A lone tryptophan, the only one in the target chain, sits in a β-strand of the surface studied here. It is large, flat and mostly nonpolar, and its neighbors include other aromatic residues, a few prolines, and small polar residues such as serine and glycine. What should a binder place against such a mixed surface? The target is a VOC family protein from Streptomyces, and the binder is a nanobody, whose three variable loops are called CDR1, CDR2 and CDR3.

Target sequence: MLGDSRGSSGDSVDDIDRAVGELAARGVVFERYEAFDQDAKGIAREAPGPAIAWFKDPAGNIVSVLQPNGT

Starting nanobody: QVQLVESGGGSVQAGGSLRLSCAASGKTDLIYGMGWFRQAPGKEREGVAALSTSDGSTYYADSVKGRFTVSLDNAKNTVYLQMNSLKPEDTALYYCAASHYFSKKLVFKPPYEYWGQGTQVTVSA

The predicted pose of the binder on its target:
């Protein structure tokens, strides 16, 4: 059962601004954390990590969408 | 997809030492934070120690500073928690966790996406 897709992984994307925009248009609410430097879409770009945003799946698990550096 | 497997838990007397291991497998190249959390019965889970995989910086809860050391072996994709001078209040289920994101401001509060099943540490008076 370790292959369960419920919110235990991040989804890597080529264009995080587009991906987040498309998900938001479908009603996905991206999580905001007060101490993080997140833009209006909820994307955090703090180096050295990837650009990343988080939302909850229907079961309440945290899921991330991220754009790897150096793609 | 990242899998985390903890080991090294057990029972010791106060003042003793234990070393926990967390072996990571799968797509680990985009993991930027790894850490240890613990949960005692009837308490909320709390952060214990964490490190940034990008620069090796380590962070500790105040209650364990000076006694616990977190380290990473990149060749084995394994993070360790060396626990010295153990006290009965360190008794808990210890979890390894990993994240695609690391924040120096909220080291233990960023959502960690991946979790192990936990390993029990019991410290007798």
């Amino acid at each position: 059962m370790l292959g369960d897709s419920r919110g235990s992984s991040g989804d890597s994307v080529d264009d995080i601004d587009r991906a987040v925009g498309e998900l938001a248009a479908r009603g996905v609410v991206f999580e905001r954390y007060e101490a993080f430097d997140q833009d209006a879409k909820g994307i955090a770009r703090e180096a050295p990590g990837p650009a990343i945003a988080w939302f909850k799946d229907p079961a309440g698990n945290i899921v991330s969408v991220l754009q790897p550096n150096g793609t | 997809q990242v899998q985390l497997v903890e080991s090294g838990g057990g029972s010791v007397q106060a003042g003793g030492s234990l070393r926990l291991s967390c072996a990571a497998s799968g797509k680990t190249d985009l993991i930027y934070g790894m850490g240890w959390f613990r949960q005692a019965p009837g308490k909320e889970r709390e952060g214990v120690a964490a490190l940034s995989t990008s620069d090796g910086s380590t962070y500790y809860a105040d209650s364990v500073k000076g006694r616990f050391t977190v380290s990473l072996d990149n060749a084995k994709n394994t993070v360790y928690l060396q626990m010295n001078s153990l006290k009965p209040e360190d008794t808990a289920l210890y979890y390894c966790a990993a994240s695609h994101y690391f924040s120096k401001k909220l080291v233990f509060k960023p959502p960690y996406e991946y979790w192990g099943q936990g390993t029990q540490v019991t410290v007798s008076a």

Residues are numbered sequentially along each chain shown. The structures and the outcomes alike are computed, and no experiment has confirmed any of them. Each mutant is compared with the running best, which at first is the starting nanobody. The model does not place that starting nanobody reliably on the target, so its contacts cannot be read.

## Trial 1: positions 30 and 100

Problem: Two binder edits are made together, Leu30 to Ser in CDR1 and His100 to Phe in CDR3. One swaps a nonpolar side chain for a small polar one, and the other swaps an imidazole ring for a phenyl ring. What happens to predicted binding?

Solution: Predicted binding is reduced, and the starting nanobody stays the running best. Neither the old nor the new side chains have a reliable placement, so the contacts do not explain the result. Because the edits arrive together, neither can be singled out for blame.

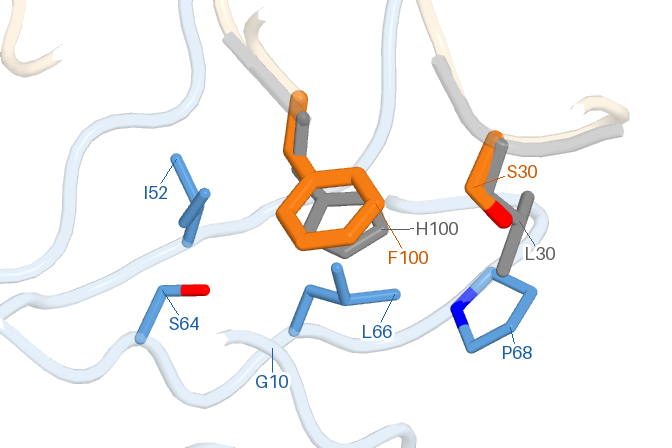
Close-up of Leu30 to Ser and His100 to Phe, with the old side chains in gray, the new ones in orange, and target residues Gly10, Ile52, Ser64, Leu66 and Pro68 in blue. The close-ups each come from a single predicted structure, whose polar contacts are dashed; the text follows the consensus of the predictions, so the two can differ.

## Trial 2: position 106

Problem: In the middle of CDR3, binder Leu106 to Met trades a branched nonpolar side chain for a longer, more flexible one. Does the extra reach matter?

Solution: Predicted binding is unchanged, and the running best is kept as it is. Met106 is modelled against target Ala35, but there is no dependable view of what Leu106 does beforehand. The two side chains are similarly nonpolar, which may be why so little changes.

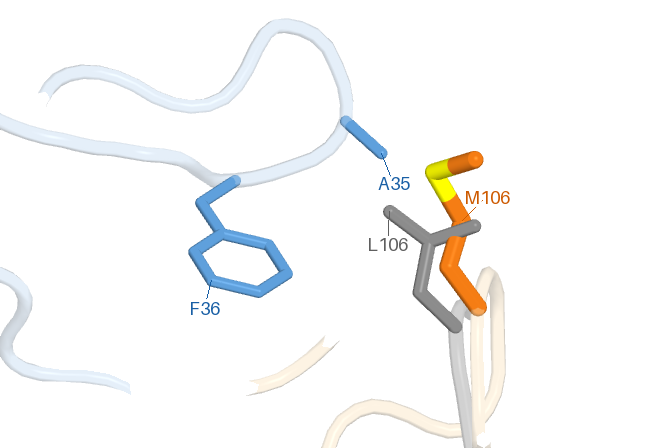
Close-up of the edit Leu106 to Met, with target residues Ala35 and Phe36.

## Trial 3: position 106 again

Problem: The same binder residue now takes a different nonpolar shape, Leu106 to Ile, which moves the branch closer to the backbone. Is the protein sensitive to this?

Solution: The mutant comes out level with the running best in the prediction, so the edit is not carried forward. Neither Leu106 nor Ile106 has a trustworthy position against the target, and the contacts add nothing. As with methionine, the nonpolar character is preserved, a plausible reason for the flat result.

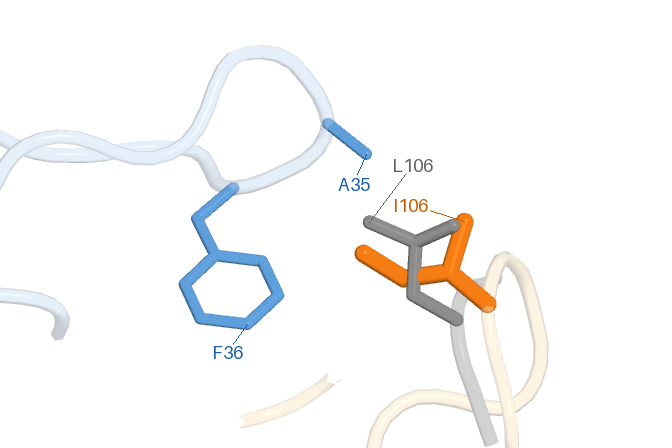
Close-up of the edit Leu106 to Ile, with target residues Ala35 and Phe36.

## Trial 4: position 100

Problem: Near the start of CDR3, binder His100 to Leu replaces a polar ring with a nonpolar chain. Is this expected to help or hurt?

Solution: It is expected to hurt, and His100 stays in the running best. With no reliable pose before or after the edit, the contacts give no reason. This mutant does show that changing position 100 by itself can lower predicted binding, a question the paired edits of Trial 1 leave open.

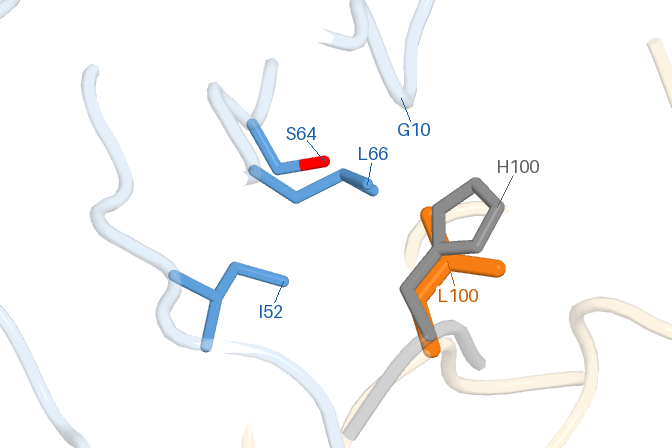
Close-up of the edit His100 to Leu, with target residues Gly10, Ile52, Ser64 and Leu66.

## Trial 5: positions 104 and 110

Problem: Two CDR3 edits are combined, Lys104 to Arg and Pro110 to Gln. The first keeps a positive charge, while the second exchanges a rigid nonpolar residue for a flexible polar one. What is the net effect?

Solution: There is none to speak of: predicted affinity holds level, and the running best does not change. Arg104 finds no lasting partner on the target, whereas Gln110 rests against target Phe36. The earlier contacts are unreadable, so whether that touch is new remains unknown, as does each edit's separate effect.

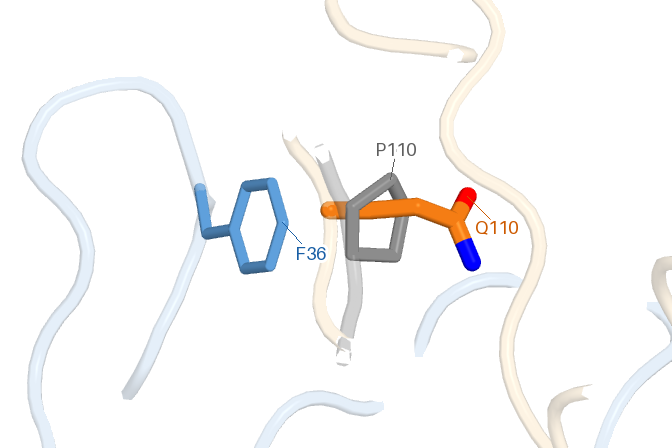
Close-up of the edit Pro110 to Gln, with target residue Phe36.

## Trial 6: position 54

Problem: In CDR2, binder Ser54 to Tyr puts a large aromatic ring where a small hydroxyl side chain was. Does the ring find a use?

Solution: Predicted binding is unchanged, and Ser54 is retained in the running best. The model offers no dependable placement for either side chain, so it cannot be said whether the ring meets the target at all.

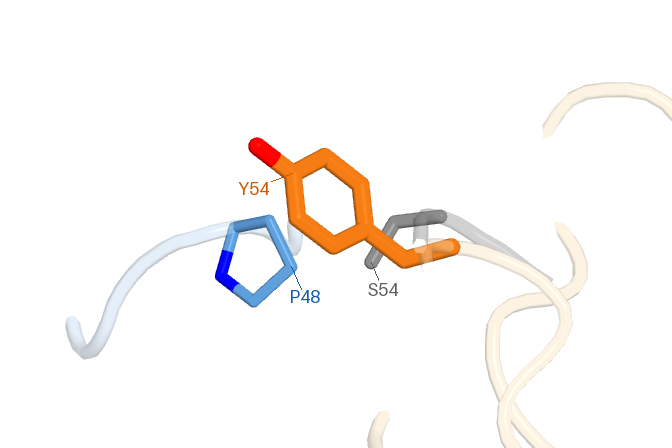
Close-up of the edit Ser54 to Tyr, with target residue Pro48.

## Trial 7: position 101

Problem: Next to His100 in CDR3, binder Tyr101 to Val removes an aromatic ring and its hydroxyl, leaving a compact nonpolar side chain. Is less more here, or simply less?

Solution: The edit is expected to enhance affinity, and the Val101 mutant becomes the running best. Val101 sits against target Phe36, Ile52 and Trp54. What Tyr101 does beforehand cannot be read, but a small nonpolar side chain probably suits this largely nonpolar patch.

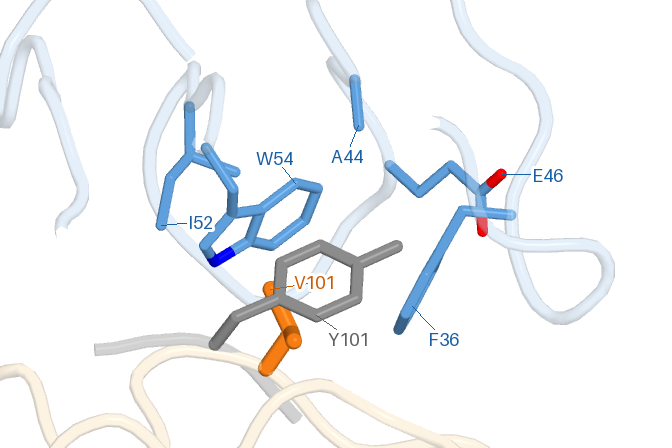
Close-up of the edit Tyr101 to Val, with target residues Phe36, Ala44, Glu46, Ile52 and Trp54.

## Trial 8: position 106 with a ring

Problem: On the Val101 background, binder Leu106 to Tyr brings an aromatic ring and a hydroxyl to the middle of CDR3. How does it compare with leucine?

Solution: The mutant falls behind in the prediction, and Leu106 stays. Leucine touches target Glu34 and Ala35, and tyrosine touches the same two residues. Elsewhere, binder Glu113 loses its contact with target Val63. The ring's bulk may fit this spot less easily than leucine does, though the contacts do not prove it.

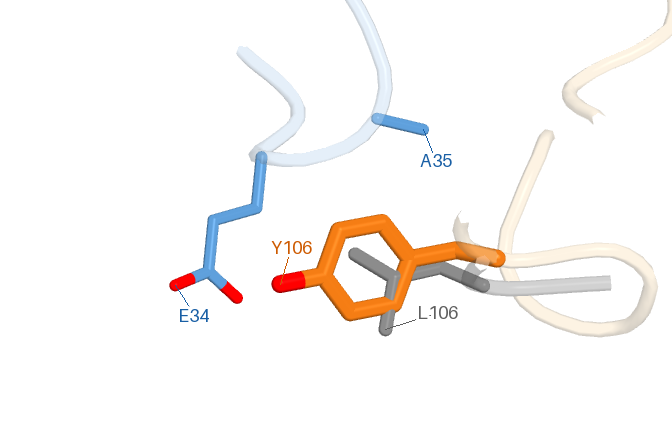
Close-up of the edit Leu106 to Tyr, with target residues Glu34 and Ala35.

## Trial 9: position 111

Problem: Late in CDR3, binder Pro111 to Arg replaces a compact, rigid residue with a long, positively charged one. What does the target make of it?

Solution: Predicted binding is greatly reduced, and the running best keeps Pro111. There, the proline lies against target Tyr33 and Trp54; with arginine, the model no longer gives a reliable pose. Proline's nonpolar surface likely suits these aromatic rings better than a charged chain does.

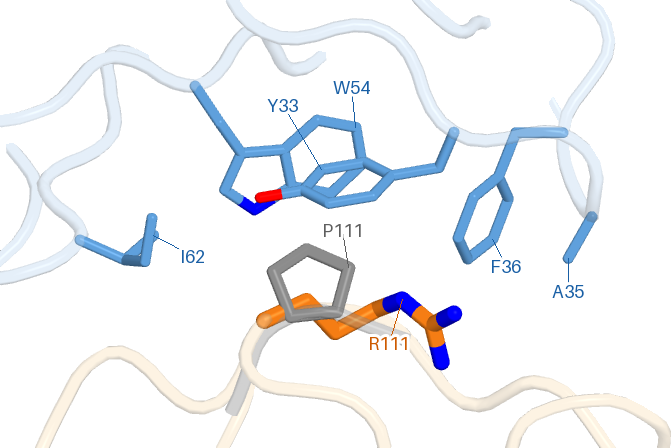
Close-up of the edit Pro111 to Arg, with target residues Tyr33, Ala35, Phe36, Trp54 and Ile62.

## Trial 10: position 113

Problem: Near the end of CDR3, binder Glu113 to Asn shortens the side chain and removes its negative charge while keeping it polar. Is polarity enough?

Solution: Apparently not: the edit is expected to reduce affinity, and Glu113 remains in the running best. Glu113 touches target Ser9, Val63 and Ser64, and its side chain hydrogen-bonds to the backbone of Gly10 and Ser64 as well as to the Ser64 side chain. Asn113 has no dependable placement. Its shorter reach may make that network hard to keep.

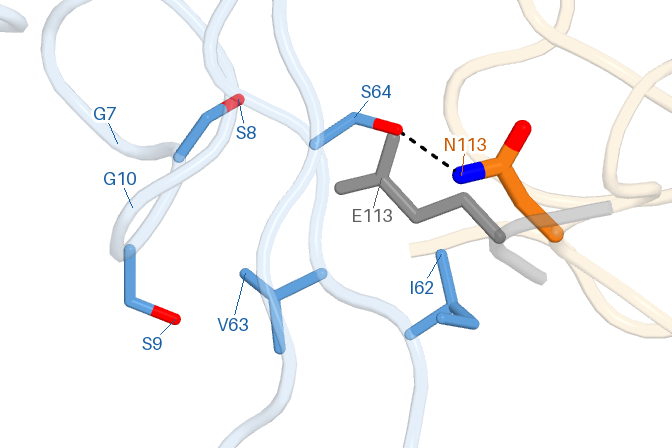
Close-up of the edit Glu113 to Asn, with target residues Gly7, Ser8, Ser9, Gly10, Ile62, Val63 and Ser64.

## Trial 11: positions 100 and 106

Problem: Two CDR3 edits are made at once, His100 to Arg and Leu106 to Gln. One adds a long, charged side chain, and the other turns a nonpolar side chain polar. What do they do together?

Solution: Together they come out far behind in the prediction, and neither is carried forward. In the running best, His100 touches target Ile52 and Leu66, while Leu106 touches Glu34 and Ala35. After the edits, neither position can be placed with any trust. More charge and polarity may suit the nonpolar parts of these contacts poorly, but the two effects cannot be separated.

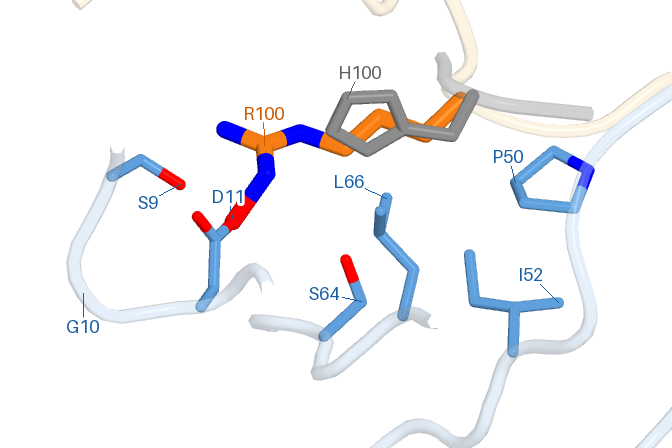
Close-up of the edit His100 to Arg, with target residues Ser9, Gly10, Asp11, Pro50, Ile52, Ser64 and Leu66.

## Trial 12: position 110

Problem: Binder Pro110 to Met, late in CDR3, exchanges a rigid ring for a long, flexible, nonpolar side chain. Does flexibility cost or pay?

Solution: Predicted binding is improved, and the mutant carrying Val101 and Met110 is the new running best. Proline and methionine both touch target Phe36. With methionine in place, neighboring binder Pro111 also gains contacts with target Phe36 and Ile62. A longer nonpolar chain is probably a good match for an aromatic ring.

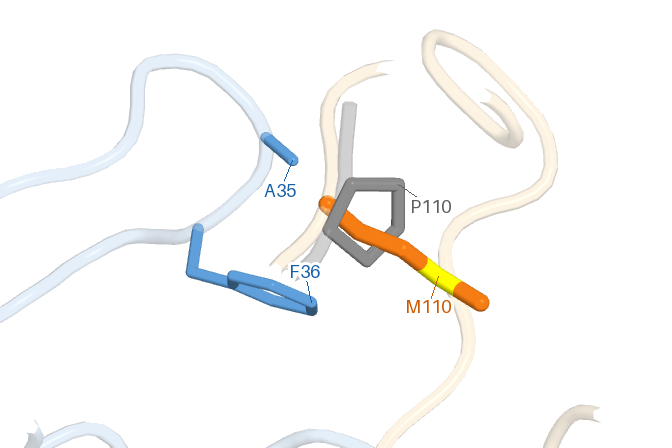
Close-up of the edit Pro110 to Met, with target residues Ala35 and Phe36.

## Trial 13: positions 106 and 107

Problem: Two adjacent CDR3 edits are paired, Leu106 to Met and Val107 to Pro. The first makes a nonpolar side chain more flexible, and the second makes the backbone more rigid. Where does the balance fall?

Solution: The pair comes out ahead in the prediction, and both edits join the running best. Yet Met106 touches the same target residues as Leu106, Glu34 and Ala35, and position 107 has no lasting contact before or after. Binder Pro111 even loses Ile62, and Glu113 loses a hydrogen bond to Ser9. The contacts therefore do not explain the gain. Met106 alone changes nothing in the starting nanobody, but the background differs here, so the credit stays shared.

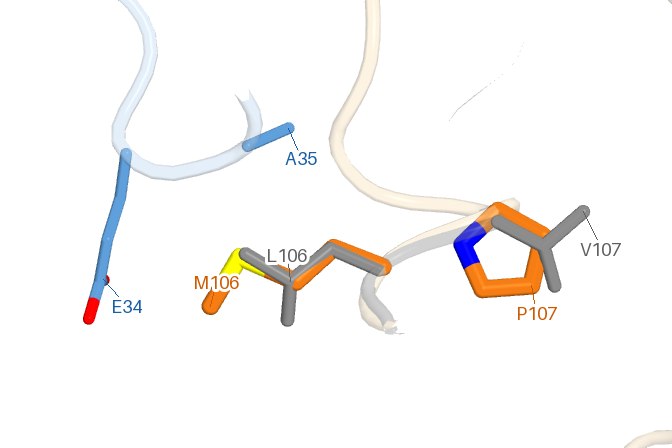
Close-up of the edits Leu106 to Met and Val107 to Pro, with target residues Glu34 and Ala35.

## Trial 14: position 104

Problem: Binder Lys104 to Arg, in CDR3, is now tried without a partner edit. Does one positive side chain differ from another here?

Solution: Predicted affinity stays where it is, and Lys104 is kept. Neither side chain has a lasting contact with the target, and the charge is the same, which fits the lack of effect. The side chain of binder Tyr114 does gain a hydrogen bond to the backbone of target Ser9, without any visible benefit.

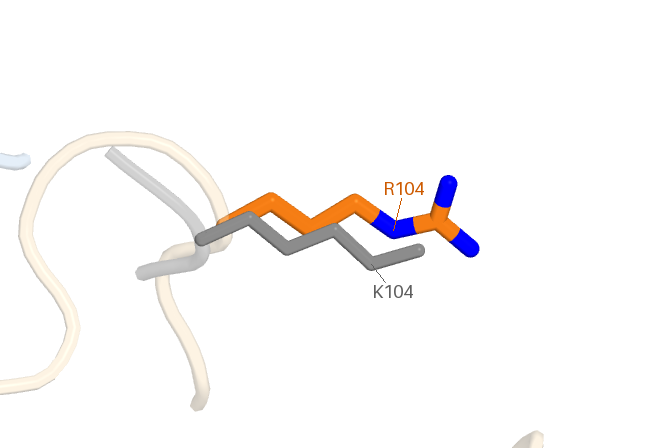
Close-up of the edit Lys104 to Arg, with no target residue close enough to be drawn.

## Trial 15: position 32

Problem: In CDR1, binder Tyr32 to Lys replaces an aromatic ring with a flexible, positively charged chain. Would you keep the ring?

Solution: The prediction favors lysine: the edit is expected to help, and Lys32 enters the running best. This is surprising from the contacts alone. Tyr32 touches target Pro48, Gly49 and Pro50, whereas Lys32 holds no lasting contact, and His100 loses Ile52. The whole pose shifts as well, so the cause of the gain remains open.

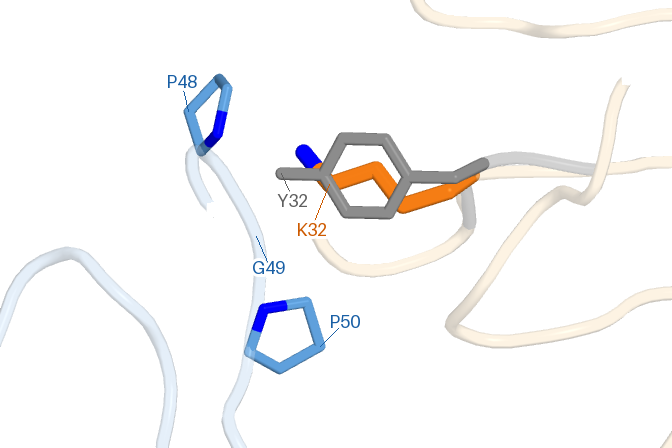
Close-up of the edit Tyr32 to Lys, with target residues Pro48, Gly49 and Pro50.

## Trial 16: position 111 with a negative charge

Problem: Binder Pro111 to Glu tests the late CDR3 position with a negatively charged side chain. Does the sign of the charge matter?

Solution: Predicted binding drops by a wide margin, as it does with arginine, and Pro111 is kept. The proline touches target Tyr33, Phe36 and Trp54, while the glutamate mutant has no reliable pose. Since both charges fare badly, the likelier reason is that this aromatic surface favors a nonpolar residue.

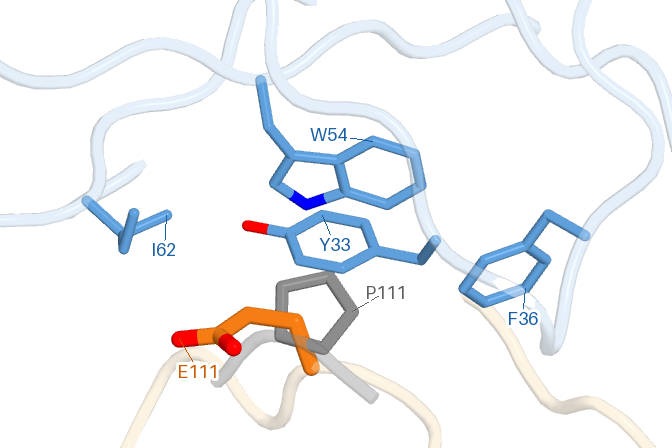
Close-up of the edit Pro111 to Glu, with target residues Tyr33, Phe36, Trp54 and Ile62.

## Trial 17: position 103

Problem: Binder Ser103 to Tyr, in CDR3, puts a large ring in place of a very small side chain. Is there room for it?

Solution: The edit is expected to hurt badly, and Ser103 stays. Serine touches target Phe36; tyrosine touches Ala35 instead. Meanwhile, binder Met106 loses Glu34 and Ala35, and Met110 loses Phe36. The larger ring probably crowds out its neighbors.

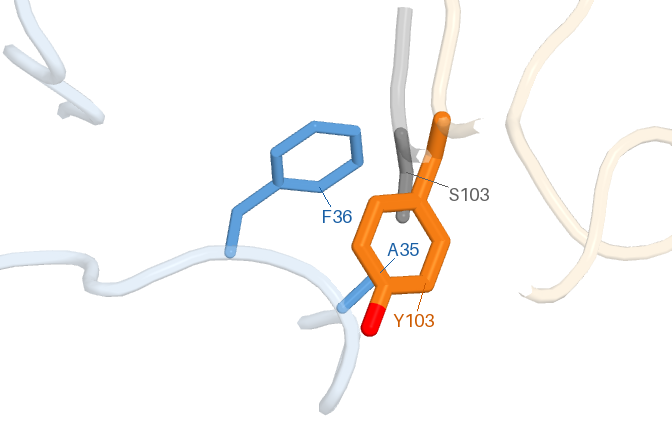
Close-up of the edit Ser103 to Tyr, with target residues Ala35 and Phe36.

## Trial 18: position 114

Problem: At the end of CDR3, binder Tyr114 to Gln removes an aromatic ring but keeps a polar side chain. Can glutamine stand in?

Solution: Not according to the prediction, which places the mutant behind, so Tyr114 is retained. Tyrosine rests against target Ser9, and its side chain hydrogen-bonds to the backbone of Gly10. Glutamine keeps only a faint touch on Ser9. Binder Glu113 gains a contact and a hydrogen bond with target Trp54, but this does not make up the difference. The smaller contact surface of glutamine may be part of the reason.

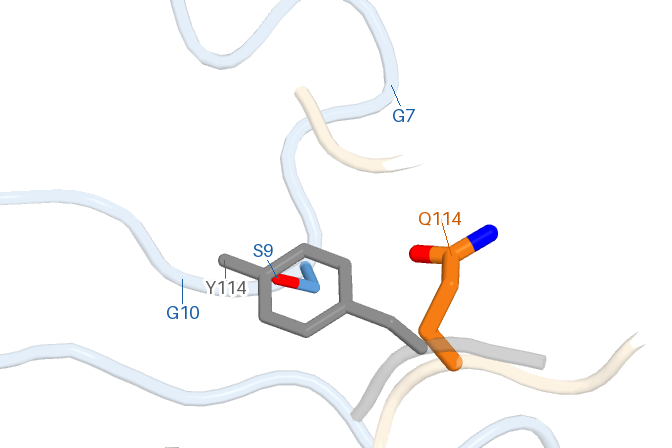
Close-up of the edit Tyr114 to Gln, with target residues Gly7, Ser9 and Gly10.

## What this target wants from a binder

The overall best is the mutant from Trial 15, which carries Lys32, Val101, Met106, Pro107 and Met110. Its predicted binding is far better than that of the starting nanobody, and its modelled interface is now a confident one.

Final nanobody: QVQLVESGGGSVQAGGSLRLSCAASGKTDLIKGMGWFRQAPGKEREGVAALSTSDGSTYYADSVKGRFTVSLDNAKNTVYLQMNSLKPEDTALYYCAASHVFSKKMPFKMPYEYWGQGTQVTVSA

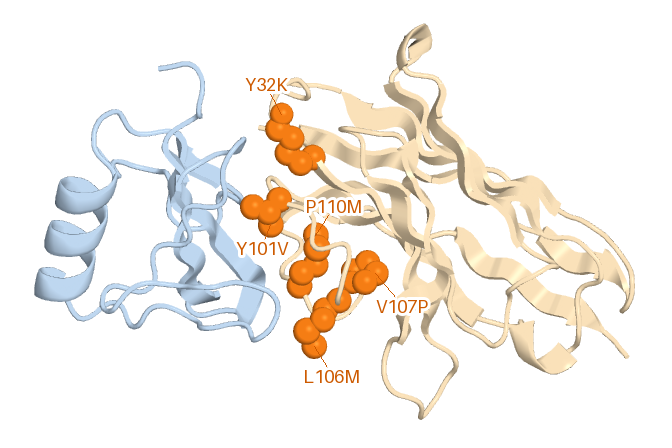
The whole final complex, with the target in pale blue, the binder in pale orange, and the side chains that differ from the start as orange spheres.

The predictions favor a CDR3 that carries most of the interface. Around target Phe36, Ile52 and Trp54 they favor nonpolar side chains: a compact valine at binder position 101, a flexible methionine at 110 and a proline at 111. Charge of either sign at 111 is the clearest thing to avoid. Position 103, also beside Phe36, favors a small serine over a bulky tyrosine.

Along the target's Ser9, Gly10 and Ser64, the need is for polar partners. Glutamate at 113 and tyrosine at 114 both combine contact with hydrogen bonding, and the shorter or less bulky replacements tried there fare worse.

Other lessons are less certain. Position 106, against Glu34 and Ala35, accepts nonpolar side chains and does worse with tyrosine, but the gain with methionine comes only alongside Pro107. His100 is best left alone, although the contacts do not show why leucine is worse. Leu30 touches target Pro68 in the final model, but its only test is a paired one. Lys32 helps for reasons the contacts do not reveal, and the single edits tried at positions 54 and 104 make no difference.